# Designing a minibinder against a 6-pyruvoyl tetrahydropterin synthase family protein

An exposed β-strand beside a greasy patch poses two chemical problems: its backbone amides and carbonyls need hydrogen-bond partners, while the nearby hydrocarbon needs cover from water. That is the site on this 6-pyruvoyl tetrahydropterin synthase family protein from Candidatus Sysuiplasma superficiale. The structures below are computer predictions, and every outcome is calculated from their interfaces, not measured.

Target: MKISIDGWETGLRFVAGHFLPSIEKCSRLHGHNYALSIMVEGEPGDGGIVVDFIELKRLAHTLIERIDHRMLLPTAGKSMKITIEGEQYIISFNGKRYVIPQSDVATMPLENISAEELSRYFAQELARGLRAFSNISAVTATISEGKGQEASWEERLR

Starting 65-residue binder: GDSDIEEFELPVDFLSSLNETVALIRKRLDPDETIELIHLNGNILDVTIRDKDGDERKVRFILKQ

Predicted structure:
Amino acid sequence: MKISIDGWETGLRFVAGHFLPSIEKCSRLHGHNYALSIMVEGEPGDGGIVVDFIELKRLAHTLIERIDHRMLLPTAGKSMKITIEGEQYIISFNGKRYVIPQSDVATMPLENISAEELSRYFAQELARGLRAFSNISAVTATISEGKGQEASWEERLR
Amino acid sequence: GDSDIEEFELPVDFLSSLNETVALIRKRLDPDETIELIHLNGNILDVTIRDKDGDERKVRFILKQ
Repeated sequence: MKISIDGWETGLRFVAGHFLPSIEKCSRLHGHNYALSIMVEGEPGDGGIVVDFIELKRLAHTLIERIDHRMLLPTAGKSMKITIEGEQYIISFNGKRYVIPQSDVATMPLENISAEELSRYFAQELARGLRAFSNISAVTATISEGKGQEASWEERLR
Repeated sequence: GDSDIEEFELPVDFLSSLNETVALIRKRLDPDETIELIHLNGNILDVTIRDKDGDERKVRFILKQ
């Protein structure tokens, strides 16, 4: 059995800023409206469902809240130099320098803030949050930046 | 399959627990029918049901206000 949630229509959405230093215009500071769609596969529990939609939405919103309305900085990559001076991040790459308050930033353990790596991050974090459910075998996260601009990642639990 | 989508309207307060909606659907299934997918899209709940012959049909619930 599978259960799924459409992120756009169900309000699993966030806004975030980023840049991708290795991609021409995407190396400029910009952002997207994002949606997180989720699919969970497993065996039905005693209630006849794989997992409660309310619980799944609550878990997803907890993850979204950490990064919503923030500049996302990748910490596992080498494309930019990131240092801290006082209460501010200093970001340098391609001859550019940005100074951003720490309170406006969310750091992520990713090489790039791409839709594909974001989909992997959400799938892995959702899987961690769902591991206590012995009946769940897989979770898929789909990150969308708009129509026809999406990436998916499946994380197997069992 | 070639099944049409059946549509039903449900009050929003009926879905304070989506598990209760699934339980209601299961009470109306034949014993040999299984639920394959439950998809939530805003106020639309689409349920894919497989019958004893392996044919699939969709049932749509529209959550009202």

At the start, the binder's second strand pairs with target Lys2, Ser4 and Asp6, and several of its hydrophobic side chains meet target Phe53. Each round modifies the best design so far, called the reference. Residues belong to the binder unless marked as the target's.

## The binder's periphery and strand edge

Round 1 puts lysine in place of Asp30, and the predicted interaction stays about level with the reference. Neither side chain at this loop position keeps contact with the target, which probably explains why reversing the charge matters so little. Val22 picks up target Gly48, but the starting design remains the reference.

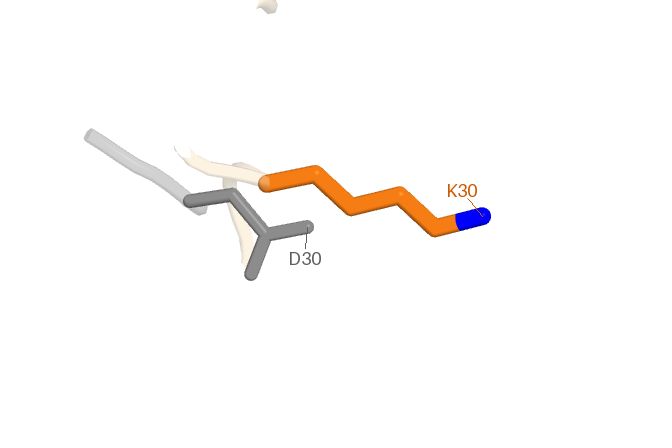
Lysine in place of Asp30, with no target residue near enough to draw; close-ups show old side chains in gray, new ones in orange and target residues in blue. The close-ups each come from a single predicted structure, whose polar contacts are dashed; the text follows the consensus of the predictions, so the two can differ.

Round 2 tries serine in place of Asp13, and in silico affinity improves. Neither residue holds a target contact from this spot in the first helix, so the effect is presumably indirect. Val22 now reaches target Met1, while Leu18 leaves target Phe53. Ser13 is carried into the new reference.

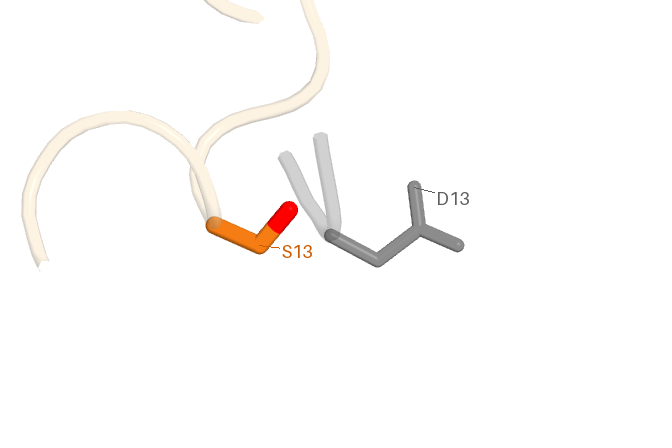
Serine in place of Asp13, with the old binder overlaid on the new pose and no target residue within drawing range.

In round 3, glutamine in place of Glu36 is predicted to underperform the reference. Both residues make the same backbone hydrogen bond to target Lys2. Removing a negative charge near that lysine might cost something, and Val22 loses target Met1, but the contacts give no firm explanation.

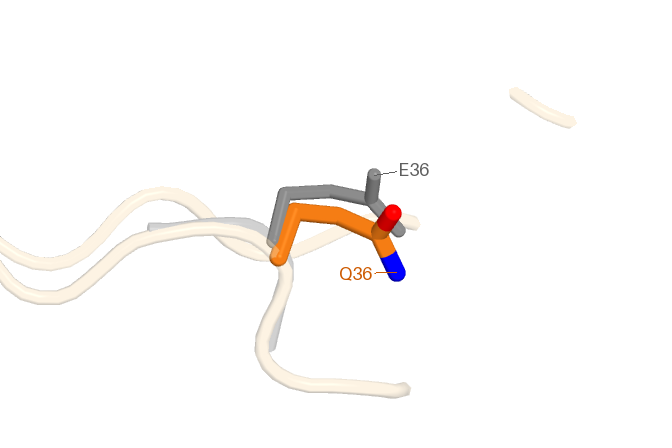
Glutamine in place of Glu36, with no target residue close enough to appear.

## The paired strand and the patch around target Phe53

Round 4 combines tryptophan in place of Glu36, leucine in place of Ile38, and histidines in place of Leu40 and Gly42. The computed verdict is strongly detrimental, and the binder cannot be placed reliably. In the reference, all four positions hydrogen-bond to the target through their backbone, and Ile38 and Leu40 also cover target Phe53. The set plausibly disrupts both pairing and packing.

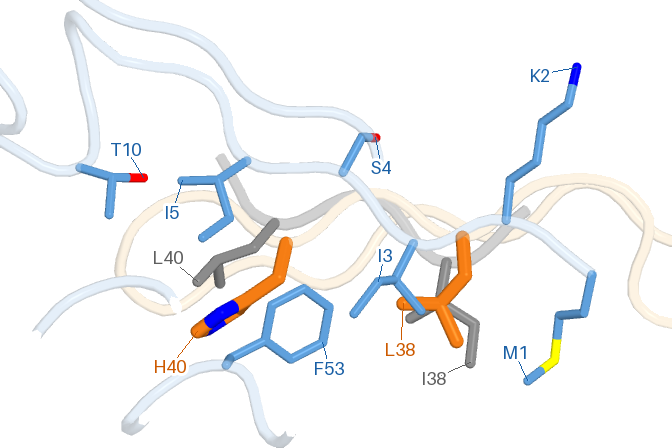
Histidine in place of Leu40 and leucine in place of Ile38, overlaid on the earlier pose beside target Met1 through Ile5, Thr10 and Phe53.

Round 5 brings phenylalanine in place of Leu15, tyrosine in place of Asn19, leucine in place of Val22 and glutamine in place of Leu40. Afterward the binder shows a large predicted loss in affinity. There is no trustworthy pose to inspect. Leu15 normally lies against target Phe53 and Ile54, and Leu40 against target Ile5 and Phe53. A polar amide in that oily setting is one suspect among the four mutations.

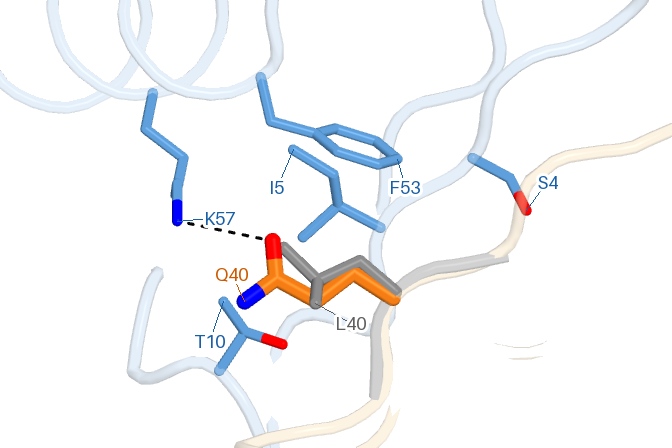
Glutamine in place of Leu40, with target Ser4, Ile5, Thr10, Phe53 and Lys57.

Round 6 uses valine in place of Leu15, tyrosine in place of Ser16, serine in place of Asn19 and methionine in place of Leu40. The modelled binding verdict is worse. Val15 loses leucine's packing and its backbone bond to target Phe53, and Tyr16 holds no contact, though Ser19 meets target Gly47. Met40 keeps the strand pairing and target Phe53 but lets go of target Ile5. Leu45 also leaves target Phe53, so thinner hydrophobic coverage may be the cost.

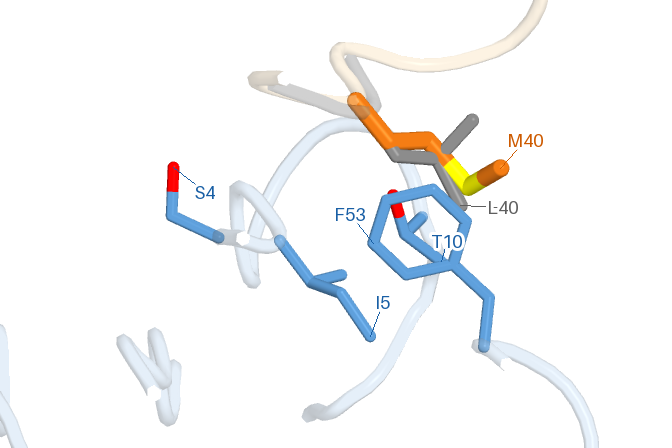
Methionine in place of Leu40, with target Ser4, Ile5, Thr10 and Phe53.

Round 7 has phenylalanine in place of Leu15, proline in place of Asn19, and leucines in place of Asn41 and Gly42. Once these are made, the predicted interaction is roughly preserved, and the reference stays. Phe15 loses the leucine's contacts, and Leu42 gives up the bond to target Thr10, merely grazing target Glu9. Leu41 keeps its neighbors, target Asp6 and Glu9. New packing may compensate: Pro19 meets target Gly47 and Ile49, and Leu18 returns to target Phe53.

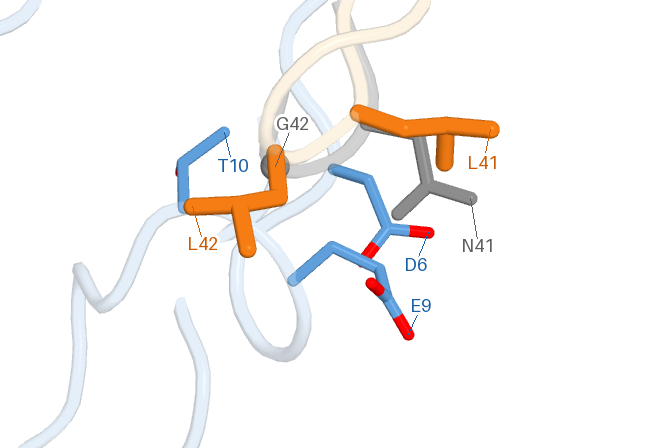
Leucines in place of Asn41 and Gly42, with target Asp6, Glu9 and Thr10.

Round 8 tests lysine in place of Leu15, alanine in place of Ser17, tyrosine in place of Glu36 and histidine in place of Leu40. In silico, affinity declines. Yet Tyr36 adds a hydrogen bond to target Lys2, and His40 retains leucine's contacts while bonding to target Lys57. Against that, Lys15 keeps only target Ile54, and Gly42 loses its bond to target Thr10. Polar groups pay to shed water, and the new bonds may not repay that cost.

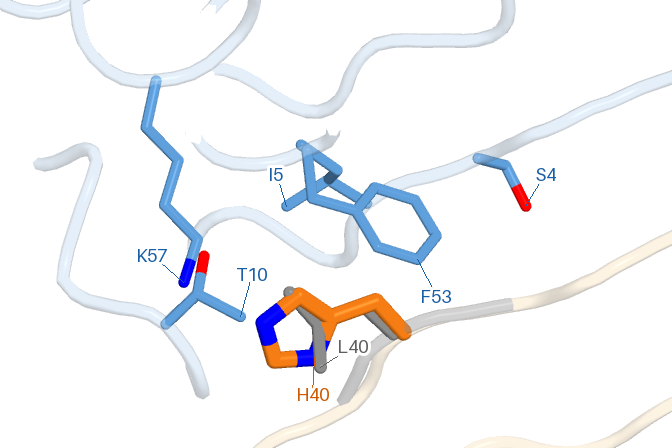
Histidine in place of Leu40, with target Ser4, Ile5, Thr10, Phe53 and Lys57.

In round 9, the set is valine in place of Leu15, isoleucine in place of Leu18, glutamine in place of Ile38 and arginine in place of Asn41. It is predicted to fall far short of the reference. Its position on the target is uncertain. Shortening residue 15 and making residue 38 polar could both uncover target Phe53, though neither mutation is tested alone.

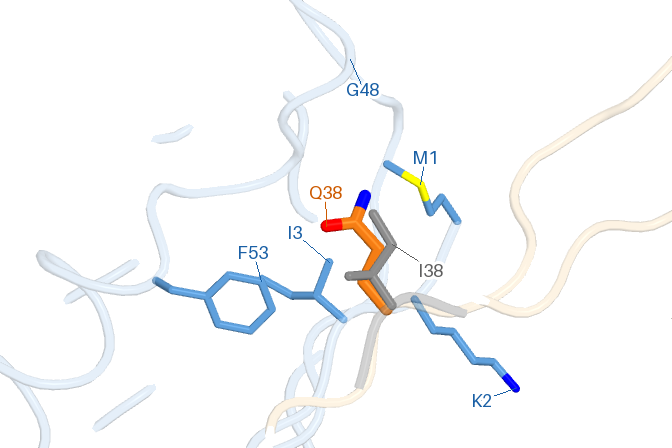
Glutamine in place of Ile38, with target Met1, Lys2, Ile3, Gly48 and Phe53.

## Side chains near target Ser4 and Asp6

Round 10 puts leucine in place of His39, and the computed verdict is detrimental. Histidine hydrogen-bonds to target Ser4 and rests against target Asp6, whereas leucine only touches the serine. Leu15 also loses its packing with target Phe53, and Leu37 with target Ile3. In this background, the leucine seems to offer too little in return.

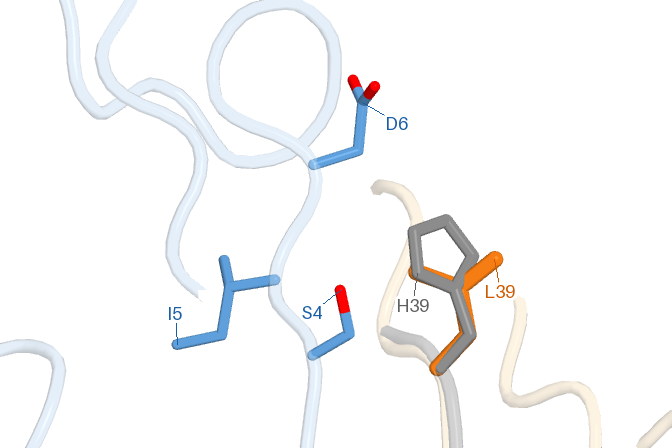
Leucine in place of His39, with target Ser4, Ile5 and Asp6.

Round 11 combines methionine in place of Leu10, glutamine in place of Glu36, leucine in place of His39 and alanine in place of Asn41. After these mutations, the binder shows a predicted gain in affinity, and all four join the reference. Leu39 now reaches target Ile5 as well as Ser4, Ile38 adds target Ile3, and Leu40 gains a backbone bond to target Thr10. Ala41 keeps only target Glu9, Gln36 pairs as before, and Met10 has no lasting contact.

Gln36 and Leu39 each lose ground alone, so context matters. The strand may seat more closely here, but no single mutation can take the credit.

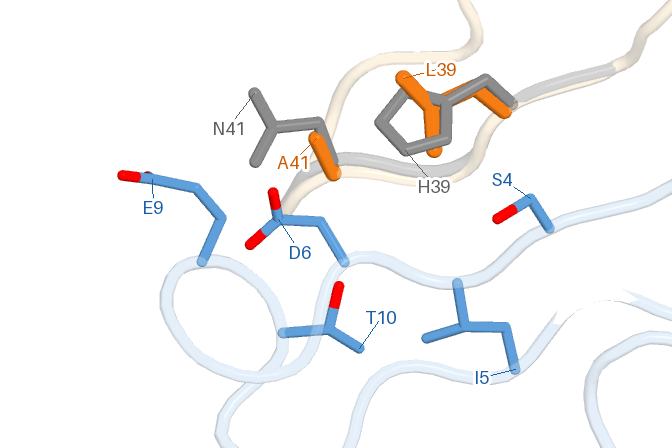
Leucine in place of His39 and alanine in place of Asn41, with target Ser4, Ile5, Asp6, Glu9 and Thr10.

## Around the binder's second helix

Round 12 tries methionine in place of Thr21, and the modelled binding verdict is much worse. Neither residue holds a target contact. However, Leu15 loses its backbone bond to target Phe53 and its packing with target Phe53 and Ile54, while Leu18 takes up target Asp52 and Phe53. The longer side chain may shift the helices without finding a partner itself.

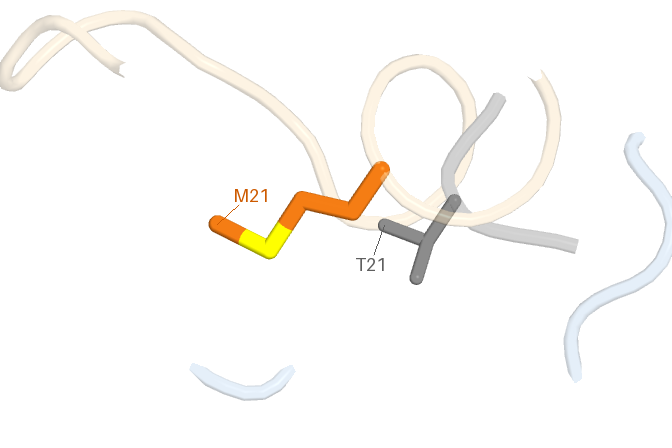
Methionine in place of Thr21, with no target residue near enough to show.

Round 13 introduces alanine in place of Val12, isoleucine in place of Leu18, lysine in place of Asn19 and proline in place of Leu39. Once these are in, the predicted interaction is severely undermined. No dependable pose emerges. Proline lacks an amide hydrogen and fits poorly within a strand, making it a likely culprit, although isoleucine could also upset Leu18's fit against target Ile3.

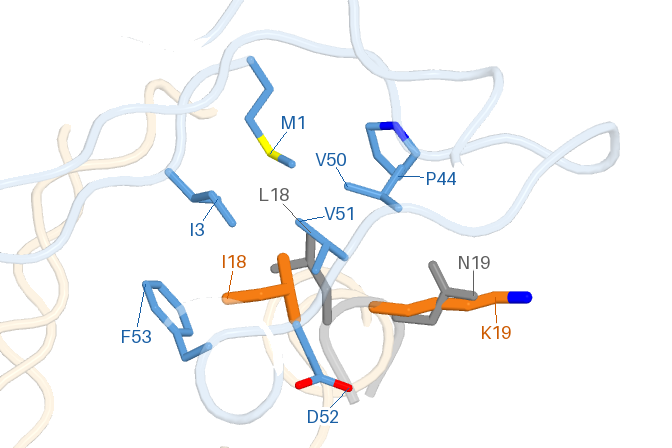
Isoleucine in place of Leu18 and lysine in place of Asn19, overlaid on the earlier pose near target Met1, Ile3, Pro44 and Val50 through Phe53.

Round 14 takes asparagine in place of Ser17, lysine in place of Asn19, methionine in place of Thr21 and isoleucine in place of Val22. In silico affinity improves, and this becomes the reference. Met21 now lies against target Phe53, and the larger Ile22 adds target Pro44 while keeping target Met1. Asn17 only brushes target Asp52, as serine does, and Lys19 has no persistent partner. Broader hydrophobic coverage is the likely benefit, with methionine apparently needing these neighbors to reach the ring.

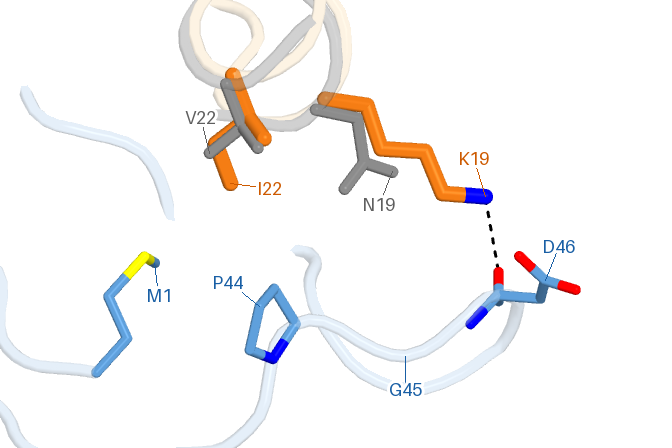
Isoleucine in place of Val22 and lysine in place of Asn19, with target Met1, Pro44, Gly45 and Asp46.

## The binder's sheet against target Ile3, Ile5 and Phe53

Round 15 has asparagine in place of Gln36, methionine in place of Leu37, arginine in place of Ile38 and methionine in place of Leu40. It is predicted to underperform the reference by a wide margin. The model finds no convincing arrangement. Arginine is the obvious suspect, bringing a charge to where isoleucine covers target Ile3 and Phe53, but its neighbors change too.

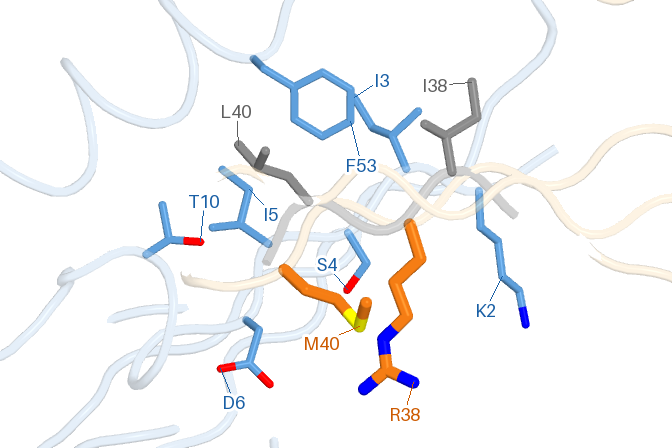
Methionine in place of Leu40 and arginine in place of Ile38, overlaid on the earlier pose with target Lys2 through Asp6, Thr10 and Phe53.

Round 16 uses leucine in place of Lys19, aspartate in place of Leu37, proline in place of Leu40 and phenylalanine in place of Leu45. The computed verdict is heavily detrimental, with the pose unresolved. Proline cannot donate a backbone hydrogen bond where Leu40 pairs with the target strand, and aspartate is a poor substitute for leucine against target Ile3. Either could contribute.

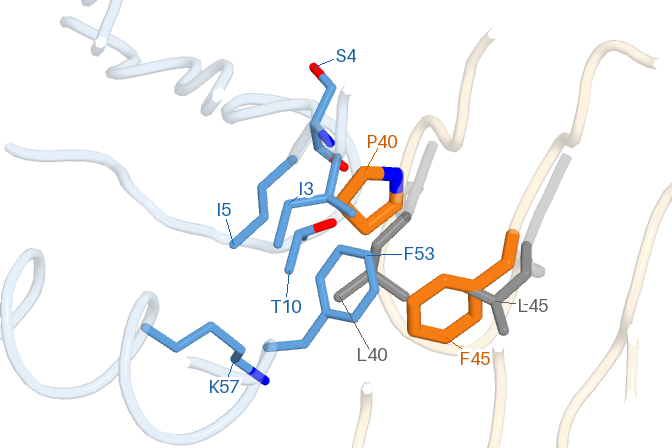
Proline in place of Leu40 and phenylalanine in place of Leu45, overlaid on the earlier pose with target Ile3, Ser4, Ile5, Thr10, Phe53 and Lys57.

Round 17 combines glutamate in place of Leu15, alanine in place of Ser16, isoleucine in place of Leu39 and glutamine in place of Leu45. After these mutations, predicted affinity drops sharply. The placement is again unreliable. Leu15 and Leu45 both cover target Phe53 in the reference, so making both polar plausibly weakens that cluster.

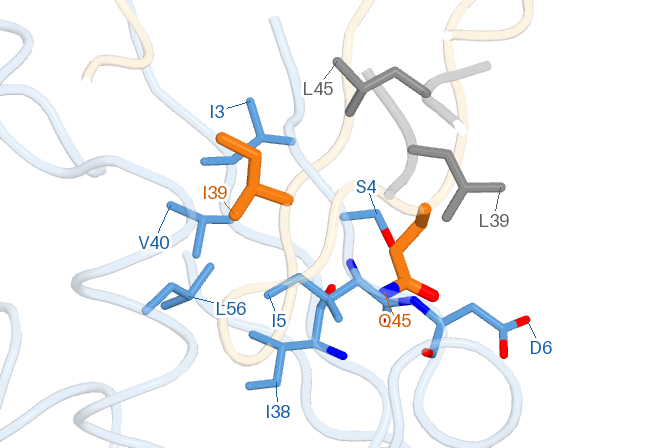
Isoleucine in place of Leu39 and glutamine in place of Leu45, overlaid on the earlier pose with target Ile3 through Asp6, Ile38, Val40 and Leu56.

## The interface as a whole

The best design comes from round 14 and also carries the mutations of rounds 2 and 11. It has a confidently modelled interface and is predicted to bind far better than the start.

Its sequence: GDSDIEEFEMPVSFLSNLKEMIALIRKRLDPDETIQLILLAGNILDVTIRDKDGDERKVRFILKQ

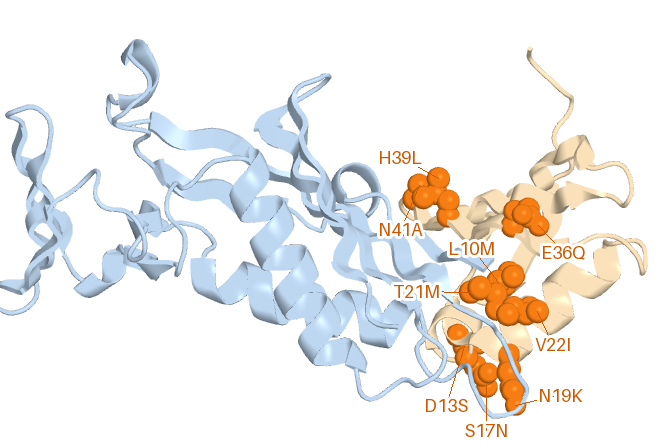
The final complex, with the target pale blue, the binder pale orange and side chains that differ from the start as orange spheres.

The predictions favor an unbroken strand whose backbone at binder positions 36, 38 and 40 pairs with target Lys2, Ser4 and Asp6, followed by a small Ala41 and Gly42 beside target Glu9 and Thr10. Ile38 and Leu40 look central: every variant replacing either fares worse, though always with other mutations present.

Around that strand, the models favor flexible or branched nonpolar side chains. Leu15, Met21, Ile38, Leu40 and Leu45 surround target Phe53, Leu18 and Leu37 cover target Ile3, and Ile22 spans target Met1 and Pro44. They argue against proline in the paired strand and against polar or charged groups facing Phe53. They also favor judging mutations in combination, since Met21, Gln36 and Leu39 each lower predicted affinity alone yet all belong to the best design.